The target was a DUF1844 domain-containing protein.

Target sequence: MTDETSNGPANGFDDTQLDDTQLDDTQLDDTQLDEARAELDAARRRLAEVPVEVMVTNHVMGLYELAAIHLGAMPPDLRQAALAIDAVGCLVEGLGERLGPDAATLGEALQSIRLAFVQIKAAHAG

Starting nanobody, numbered sequentially along its chain: QVQLQESGGGLVQAGGSLRLSCAASGNNFGFTTVGWYRQAPGKEREFVAAINLLGRTEYADSVKGRFTISRDNAKNTVYLQMNSLKPEDTAVYYCASARNTYWGQGTQVTVSS

Structure prediction before any mutation:
């Protein structure tokens, strides 16, 4: 049975009965929609409970790891590594002490991978 | 690129302790999030513990409260302190870095009953 009650009185029908035709995107029943909404609300609340500084530093770490993967490839993917390194640089240098107690560690990591990038680029520029 | 070397494995009685080390050499920019994994004979490799560059840690449920992961960035080394060892902890222990791109050769831990 198809549900089309969102169009309200114009259609005037209760379509809570599902026939044999299955249309997955349009035929979720009200219980499944309520459960999906509740799950999304719970996820949003969990994210809101994490300090933003922690989330930002996690993302910076993810970009750093992505840079390391591309820079360490055989052969190195210098184009991809450079973009990721520059993204880390924008966040670390732009936010500074707003990154909290991890700022110094992230700055040292950025300096280290920038140096590695220059050295690897020079070795592969031939 | 990054070369990882585990050490500290061996034979120990149940209830005992071991400390594993994972040391990086070569170009160490990939020594970022370091994870310990283990593989017992006939079983799939399983996650044990991880520590990221900022010192944040994660543990498998089976080892929480018994194992402690730590790192010394000045030495490019990550440690796994394993206490209250059980025969079920018997496995080859591997360290890995850069989202499991770099792996060590493994170190055997054997816990006798």
């Amino acid at each position: 049975m198809t549900d089309e009650t969102s169009n309200g009185p114009a259609n005037g029908f209760d379509d809570t009965q599902l026939d044999d035709t299955q249309l997955d995107d349009t035929q979720l029943d009200d219980t499944q929609l309520d459960e999906a909404r509740a799950e999304l609300d719970a996820a949003r609340r969990r994210l809101a409970e994490v300090p933003v500084e922690v989330m930002v530093t996690n993302h910076v770490m993810g970009l750093y790891e992505l840079a390391a993967i591309h820079l360490g490839a055989m052969p190195p993917d210098l184009r991809q590594a450079a973009l990721a390194i520059d993204a880390v640089g924008c966040l670390v240098e732009g936010l500074g002490e707003r990154l909290g107690p991890d700022a110094a560690t992230l700055g040292e990591a950025l300096q280290s991978i920038r140096l590695a990038f220059v050295q690897i680029k020079a070795a592969h520029a031939g | 690129q990054v070369q990882l070397q585990e050490s500290g494995g061996g034979l120990v009685q149940a209830g005992g302790s071991l400390r594993l080390s994972c040391a990086a050499s070569g170009n160490n920019f990939g020594f970022t999030t370091v994870g310990w994994y283990r593989q017992a004979p006939g079983k799939e490799r399983e996650f044990v513990a991880a520590i990221n560059l900022l010192g944040r840690t994660e543990y498998a449920d089976s080892v929480k409260g018994r194992f402690t992961i730590s790192r010394d960035n000045a030495k490019n080394t990550v440690y796994l302190q394993m206490n209250s060892l059980k025969p079920e902890d018997t496995a080859v222990y591997y360290c890995a870095s850069a989202r499991n791109t770099y792996w060590g050769q493994g170190t055997q831990v054997t816990v006798s009953s």

Every structure and every verdict on binding here came from prediction, not measurement.

The first mutant was F29V, in the nanobody's CDR1. Phe29 lay against the target's helical residues Ala68, Leu71, Gly72, Ile113, Ala116 and Ile120. The mutation was predicted to be tolerated, with no real change, and the starting sequence remained the working design. Valine gave up Gly72 and Ile120 but kept the rest, perhaps covering enough of this nonpolar patch to get by.

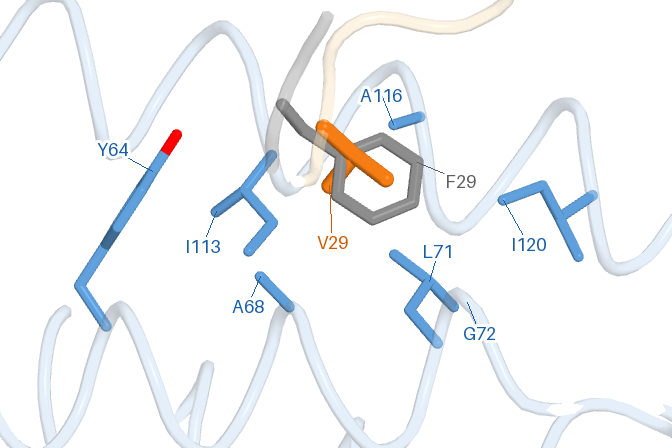
F29V, with the old side chain in gray, the new one in orange, and target residues including Ala68, Leu71, Ile113 and Ala116 in blue. Each close-up shows one of several predicted models, with close polar atoms joined by dashes; the text counts only contacts that most of the models share.

Next came L53F+Y102R. Leu53 in CDR2 rested on the target's Met61, while Tyr102 in CDR3 grazed its Ala68 and Gly72. This mutant came out far behind in the prediction. It could not be placed on the target with confidence, so there were no contacts to distinguish the effect of the ring from that of the charge.

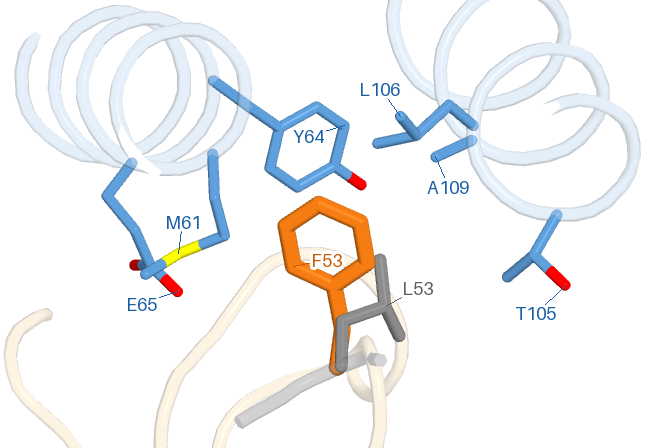
L53F beside the target's Met61, Tyr64, Thr105 and Ala109.

L53K+R56Y changed the same leucine on the target's Met61, along with Arg56 in CDR2, which hydrogen-bonded to the target's Thr57 and Asn58 and formed a salt bridge with its Asp102. The pair was predicted to be severely damaging. No reliable binding mode emerged. Putting a charge at a nonpolar contact and removing a salt bridge were both plausible causes.

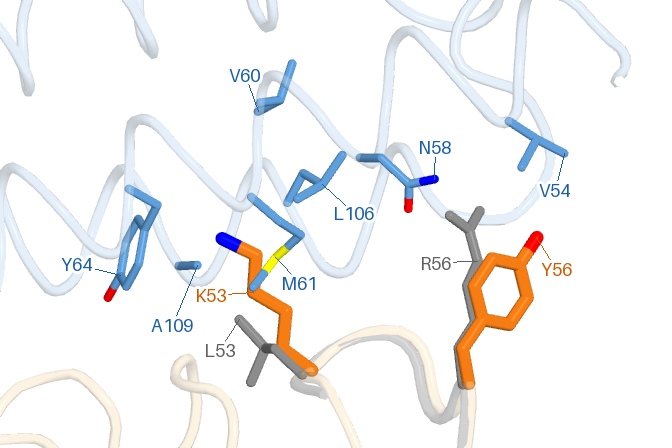
L53K+R56Y laid onto the working design's pose, near the target's Asn58, Met61 and Tyr64.

In T33R+Y102F, the CDR1 residue Thr33 had hydrogen-bonded to the target's Glu65 through both backbone and side chain, and the nanobody's Tyr102 had only brushed the target's Ala68 and Gly72. The mutant outperformed the start in silico and became the working design. Arg33 kept the backbone bond, and Phe102 settled against Gly72. Dropping the hydroxyl may have let the ring sit closer, and a positive charge may have suited the nearby glutamate, but neither mutation was tested alone.

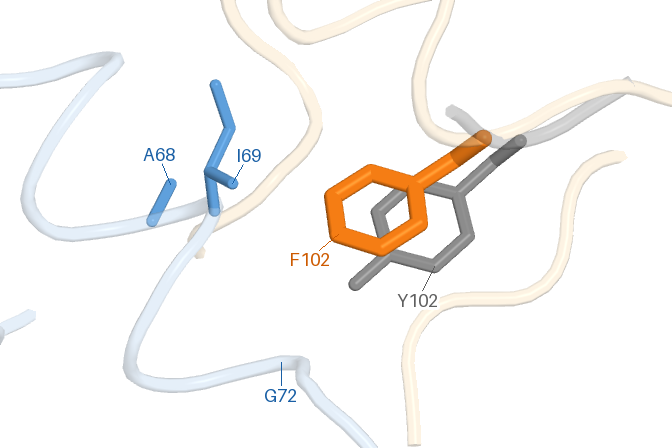
Y102F with the target's Ala68, Ile69 and Gly72.

L53Y+A98N replaced Leu53, on the target's Met61, and Ala98 in CDR3, which lightly touched its Glu65 and Ile69. It came out behind in the prediction. Tyr53 reached the target's Thr105 and Ala109 as well as Met61, and Asn98 hydrogen-bonded to the backbone of its Ala68 and Ile69. However, the nanobody's Thr32 and Arg33 lost their hydrogen bonds to Glu65, which may have outweighed those gains.

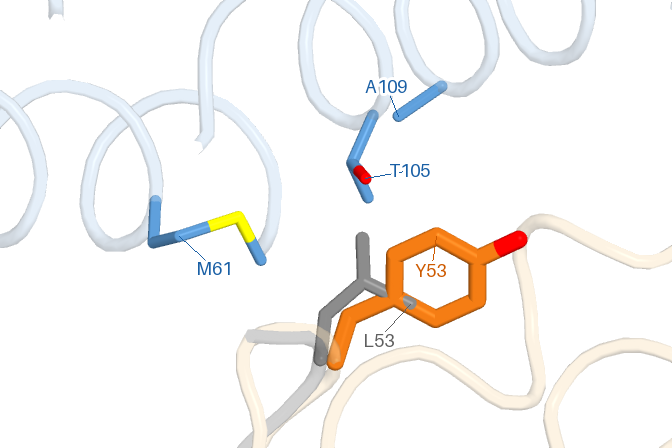
L53Y with the target's Met61, Thr105 and Ala109.

L53V+L54H altered neighboring CDR2 leucines. Both touched the target's Met61, and Leu54 also met its Asp102, Thr105 and Leu106. The mutant underperformed badly in silico, leaving no trustworthy pose. A shorter side chain beside a more polar one may have covered this surface poorly.

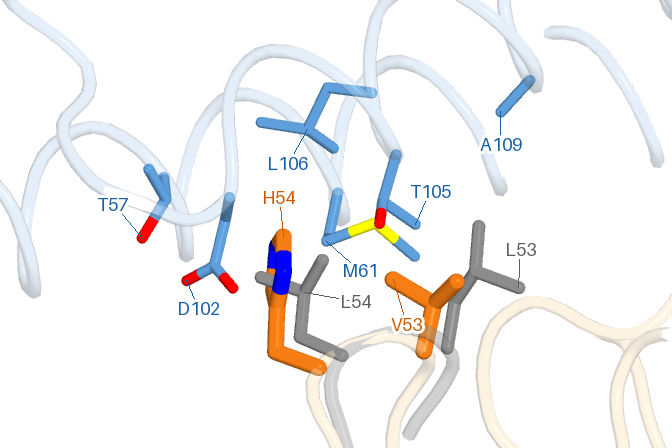
L53V+L54H overlaid on the working design's pose, with the target's Met61, Asp102, Thr105 and Leu106.

F29V was then tried on the working design carrying T33R+Y102F, where Phe29 still spanned the target's patch from Ala68 to Ile120. This time it was predicted to be damaging. Valine held only the target's Ala68, Ile113 and Ala116, now missing Leu71 too, and the nanobody's Thr32 lost its hydrogen bond to the target's Glu65. The cost of a smaller side chain apparently depended on the surrounding sequence.

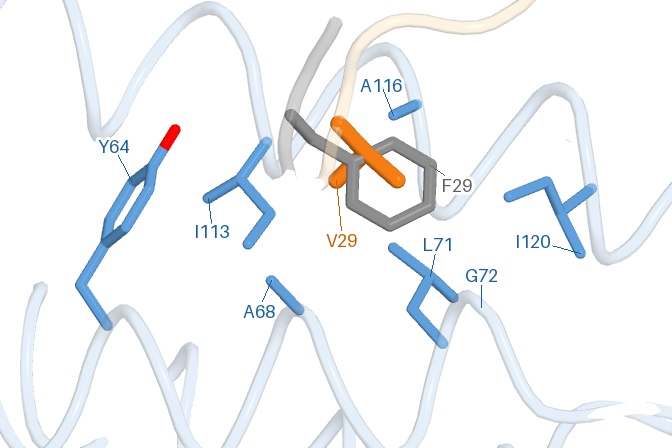
F29V among the target's Ala68, Leu71, Gly72, Ile113, Ala116 and Ile120.

T32A trimmed a CDR1 threonine that touched the target's Tyr64 and Glu65 and hydrogen-bonded to the latter. It was predicted to be advantageous and was carried forward. Ala32 kept only a contact with Glu65, but the nanobody's Gly30 gained a backbone hydrogen bond to Tyr64, and its Phe31 and Leu53 reached the target's Ala68 and Ala109, respectively. The smaller residue probably let the loop settle differently, although Phe29 lost the target's Gly72 and Ile120, and Arg56 lost its bond to Thr57.

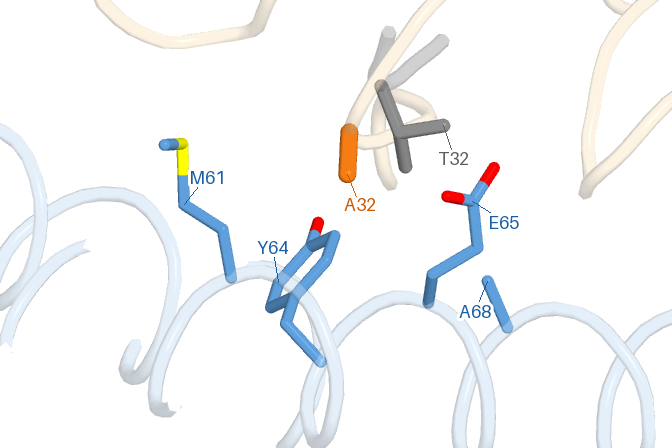
T32A near the target's Met61, Tyr64, Glu65 and Ala68.

A98L+N100G lay within CDR3. Ala98 now made a backbone hydrogen bond to the target's Glu65 and touched its Ile69, while Asn100 had no consistent partner. The mutant came out ahead in the prediction and became the working design. Leu98 lay against the target's Ala68 and Ile69, and Gly100 made no lasting contact. In CDR1, Phe29 regained Gly72 and Ile120, Ala32 exchanged Glu65 for Tyr64, and the recent Gly30 and Phe31 contacts disappeared. Better nonpolar packing by leucine was a plausible reason, though glycine could also have helped the loop bend.

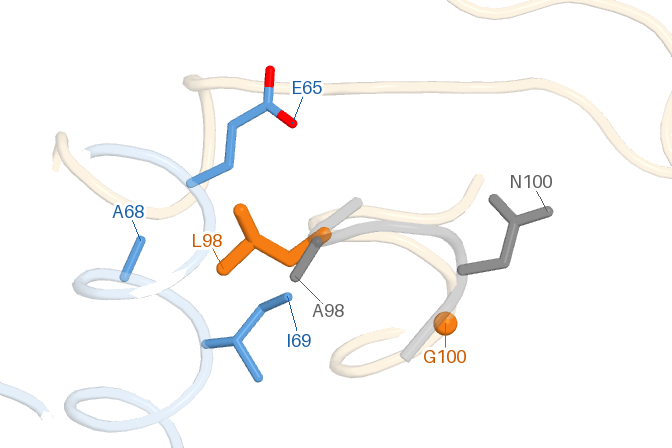
A98L+N100G with the target's Glu65, Ala68 and Ile69.

R56M exchanged the arginine that bonded to the target's Thr57, Asn58 and Asp102 for a long, uncharged side chain. The prediction put it far behind, with no dependable placement on the target. Methionine could supply neither the salt bridge nor comparable hydrogen bonds, suggesting that arginine's charged tip mattered more than length alone.

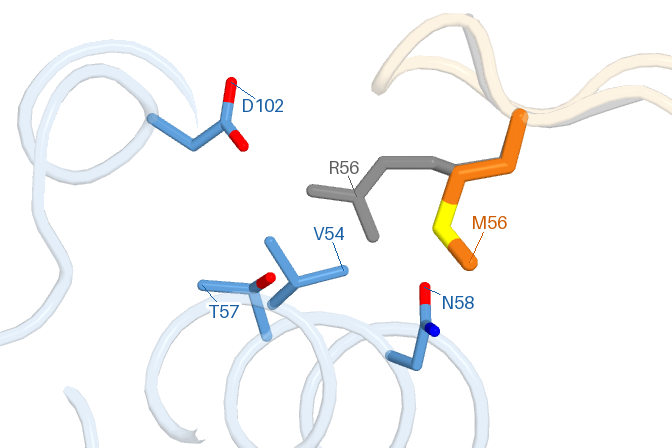
R56M laid onto the working design's pose, beside the target's Val54, Thr57, Asn58 and Asp102.

In N28L+L54M, Asn28 of CDR1 had skimmed the target's Ser112, and Leu54 had sat among its Thr57, Met61, Asp102, Thr105 and Leu106. This mutant underperformed by a wide margin in silico. Met54 kept all those partners except Thr57, but the pose shifted. Leu28 took the target's Ala68 and Leu71 from Phe29, which also lost Gly72, and Phe31 moved onto the target's Tyr64, Glu108 and Ala109. The new leucine may have competed for Phe29's patch, although its effect was not isolated.

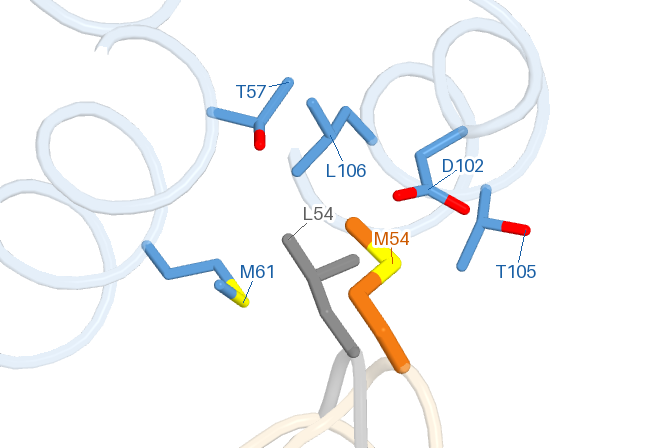
L54M among the target's Thr57, Met61, Asp102, Thr105 and Leu106.

F29H+L54G changed Phe29, on the target's patch around Leu71 and Ile113, and Leu54, on the patch around Met61 and Leu106. It was predicted to be highly damaging, and no convincing complex formed. A more polar ring and a missing side chain probably weakened nonpolar packing in both places.

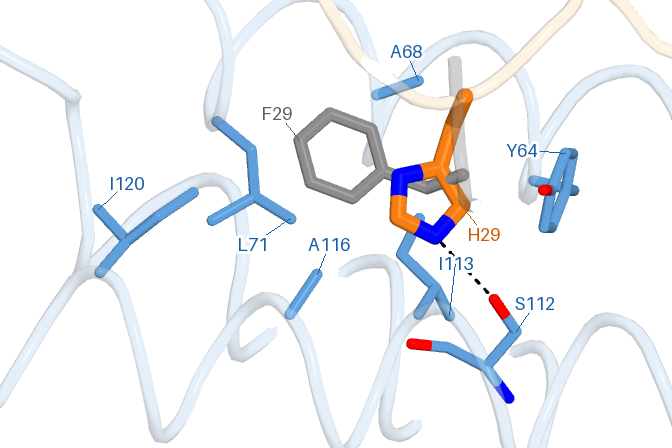
F29H with target residues including Ala68, Leu71, Ile113 and Ala116.

N52Y enlarged a CDR2 asparagine that leaned on the target's Met61. It finished far behind in the prediction. Tyr52 made only a glancing contact with the target's Glu65. The nanobody's Asn27 and Asn28 picked up the target's Ala116 and Ser112, but Leu54 lost Thr57, and Arg56 lost its hydrogen bonds to Thr57 and Asn58. The bulky ring seemed to unseat CDR2.

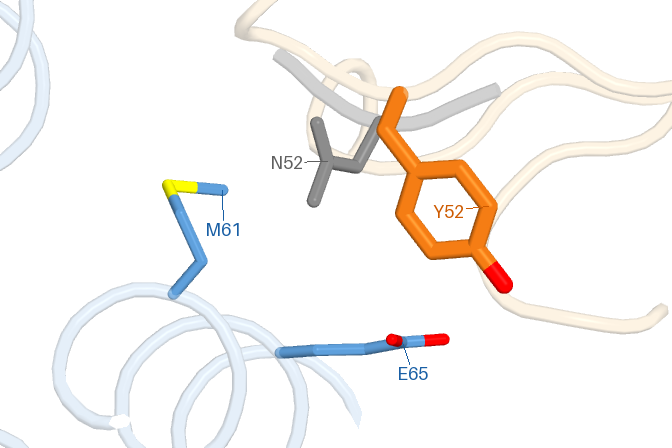
N52Y with the target's Met61 and Glu65.

A32S+L98M replaced Ala32, against the target's Tyr64, and Leu98, against its Ala68 and Ile69. The pair underperformed in silico. Both new residues kept the same partners, so local contacts did not explain the result. Farther away, Arg56 gained a hydrogen bond to the backbone of the target's Val54, while Asn52 left Met61 and Leu54 left Thr57, hinting at a CDR2 rearrangement.

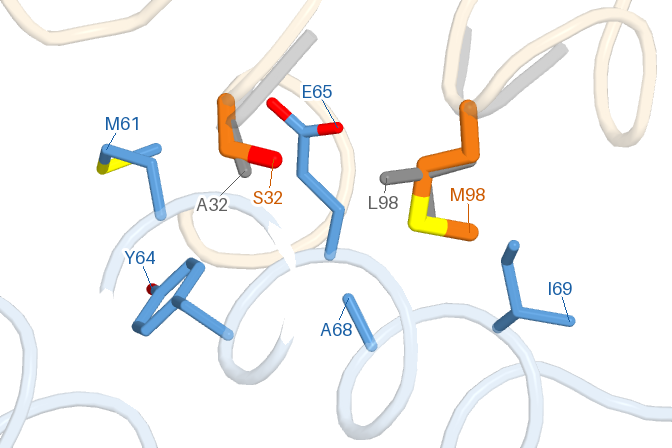
A32S+L98M near the target's Tyr64, Glu65, Ala68 and Ile69.

L53Q put an amide where Leu53 touched the target's Met61 and Thr105. The mutation was predicted to be damaging. Glutamine retained Met61 but not Thr105. Leucine's shape and nonpolar character probably both suited this site, consistent with the earlier paired replacements.

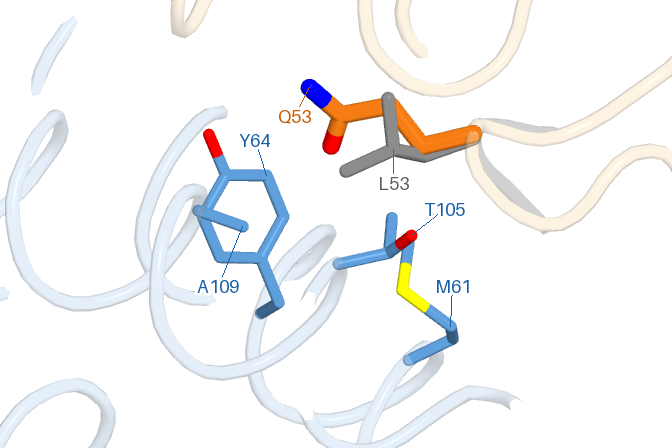
L53Q with the target's Met61, Tyr64, Thr105 and Ala109.

R56K+L98D changed Arg56, bonded to the target's Thr57, Asn58 and Asp102, and Leu98, resting on its Ala68 and Ile69. In the prediction, the mutant came out behind. Lys56 scarcely reached Asn58 and made no salt bridge, while Asp98 kept only Ala68. Positive charge alone apparently could not reproduce arginine's bonds, and aspartate was probably a poor match for a nonpolar surface.

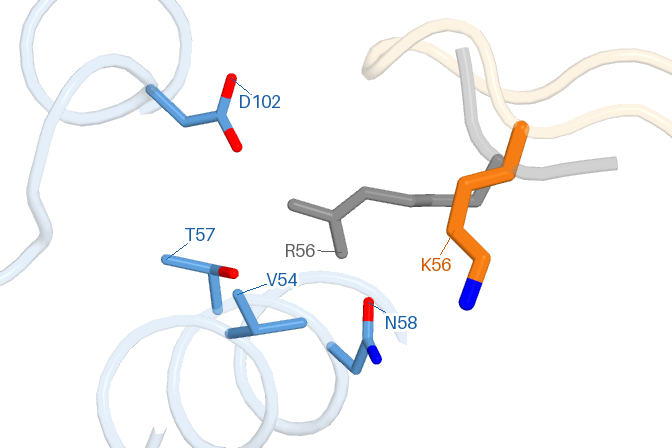
R56K beside the target's Val54, Thr57, Asn58 and Asp102.

N27M+A32F altered CDR1, where Asn27 lay at the fringe of the target's Ala116 and Ile120, and Ala32 touched its Tyr64. It underperformed heavily in silico, and its position on the target was uncertain. A ring at position 32 may have been too large, though Met27 could also have contributed.

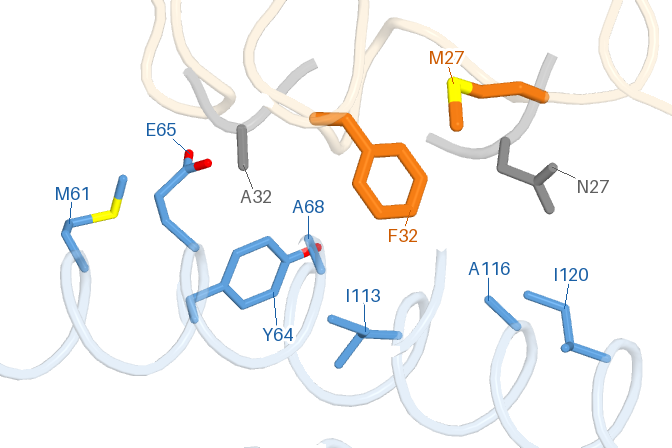
N27M+A32F with target residues including Tyr64, Glu65, Ala116 and Ile120.

The best design overall therefore carried T32A+T33R+A98L+N100G+Y102F. It came out far ahead of the start in the prediction, with a confidently modelled interface.

Final sequence: QVQLQESGGGLVQAGGSLRLSCAASGNNFGFARVGWYRQAPGKEREFVAAINLLGRTEYADSVKGRFTISRDNAKNTVYLQMNSLKPEDTAVYYCASLRGTFWGQGTQVTVSS

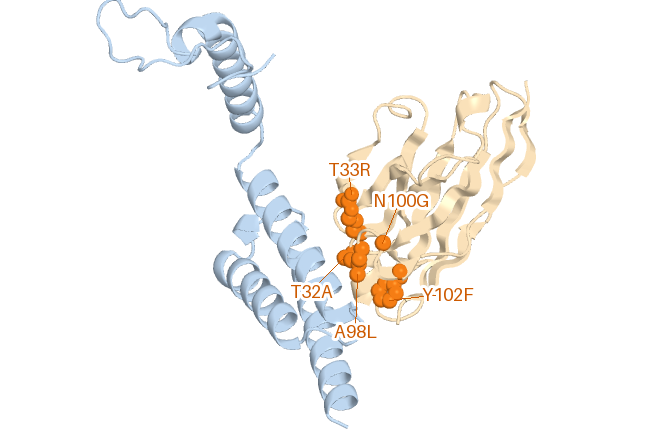
The final complex, with the target in pale blue, the nanobody in pale orange, and side chains that differ from the start as orange spheres.

Taken together, the predictions favored nonpolar cover along the target's helices, anchored by the nanobody's Arg56 bonding to the target's Thr57, Asn58 and Asp102. They favored a compact Asn52 and leucines at 53 and 54 around the target's Met61, and a large nonpolar ring at 29 on the patch around its Leu71 and Ile113. Alanine was preferred at 32, beside the target's Tyr64. Arg33, Leu98 and Phe102 completed the interface along the target's Glu65, Ala68, Ile69 and Gly72, although these residues, like Gly100, were gained only through paired mutations.

The predictions disfavored replacing Arg56, putting a bulky ring at 52, or making 53 polar. Paired mutants also argued, less directly, against changing Leu54 or introducing bulk at 32, a leucine at 28 or a polar residue at 98. New contacts offered no predicted advantage when they came at the expense of Phe29's patch or Arg56's bonds.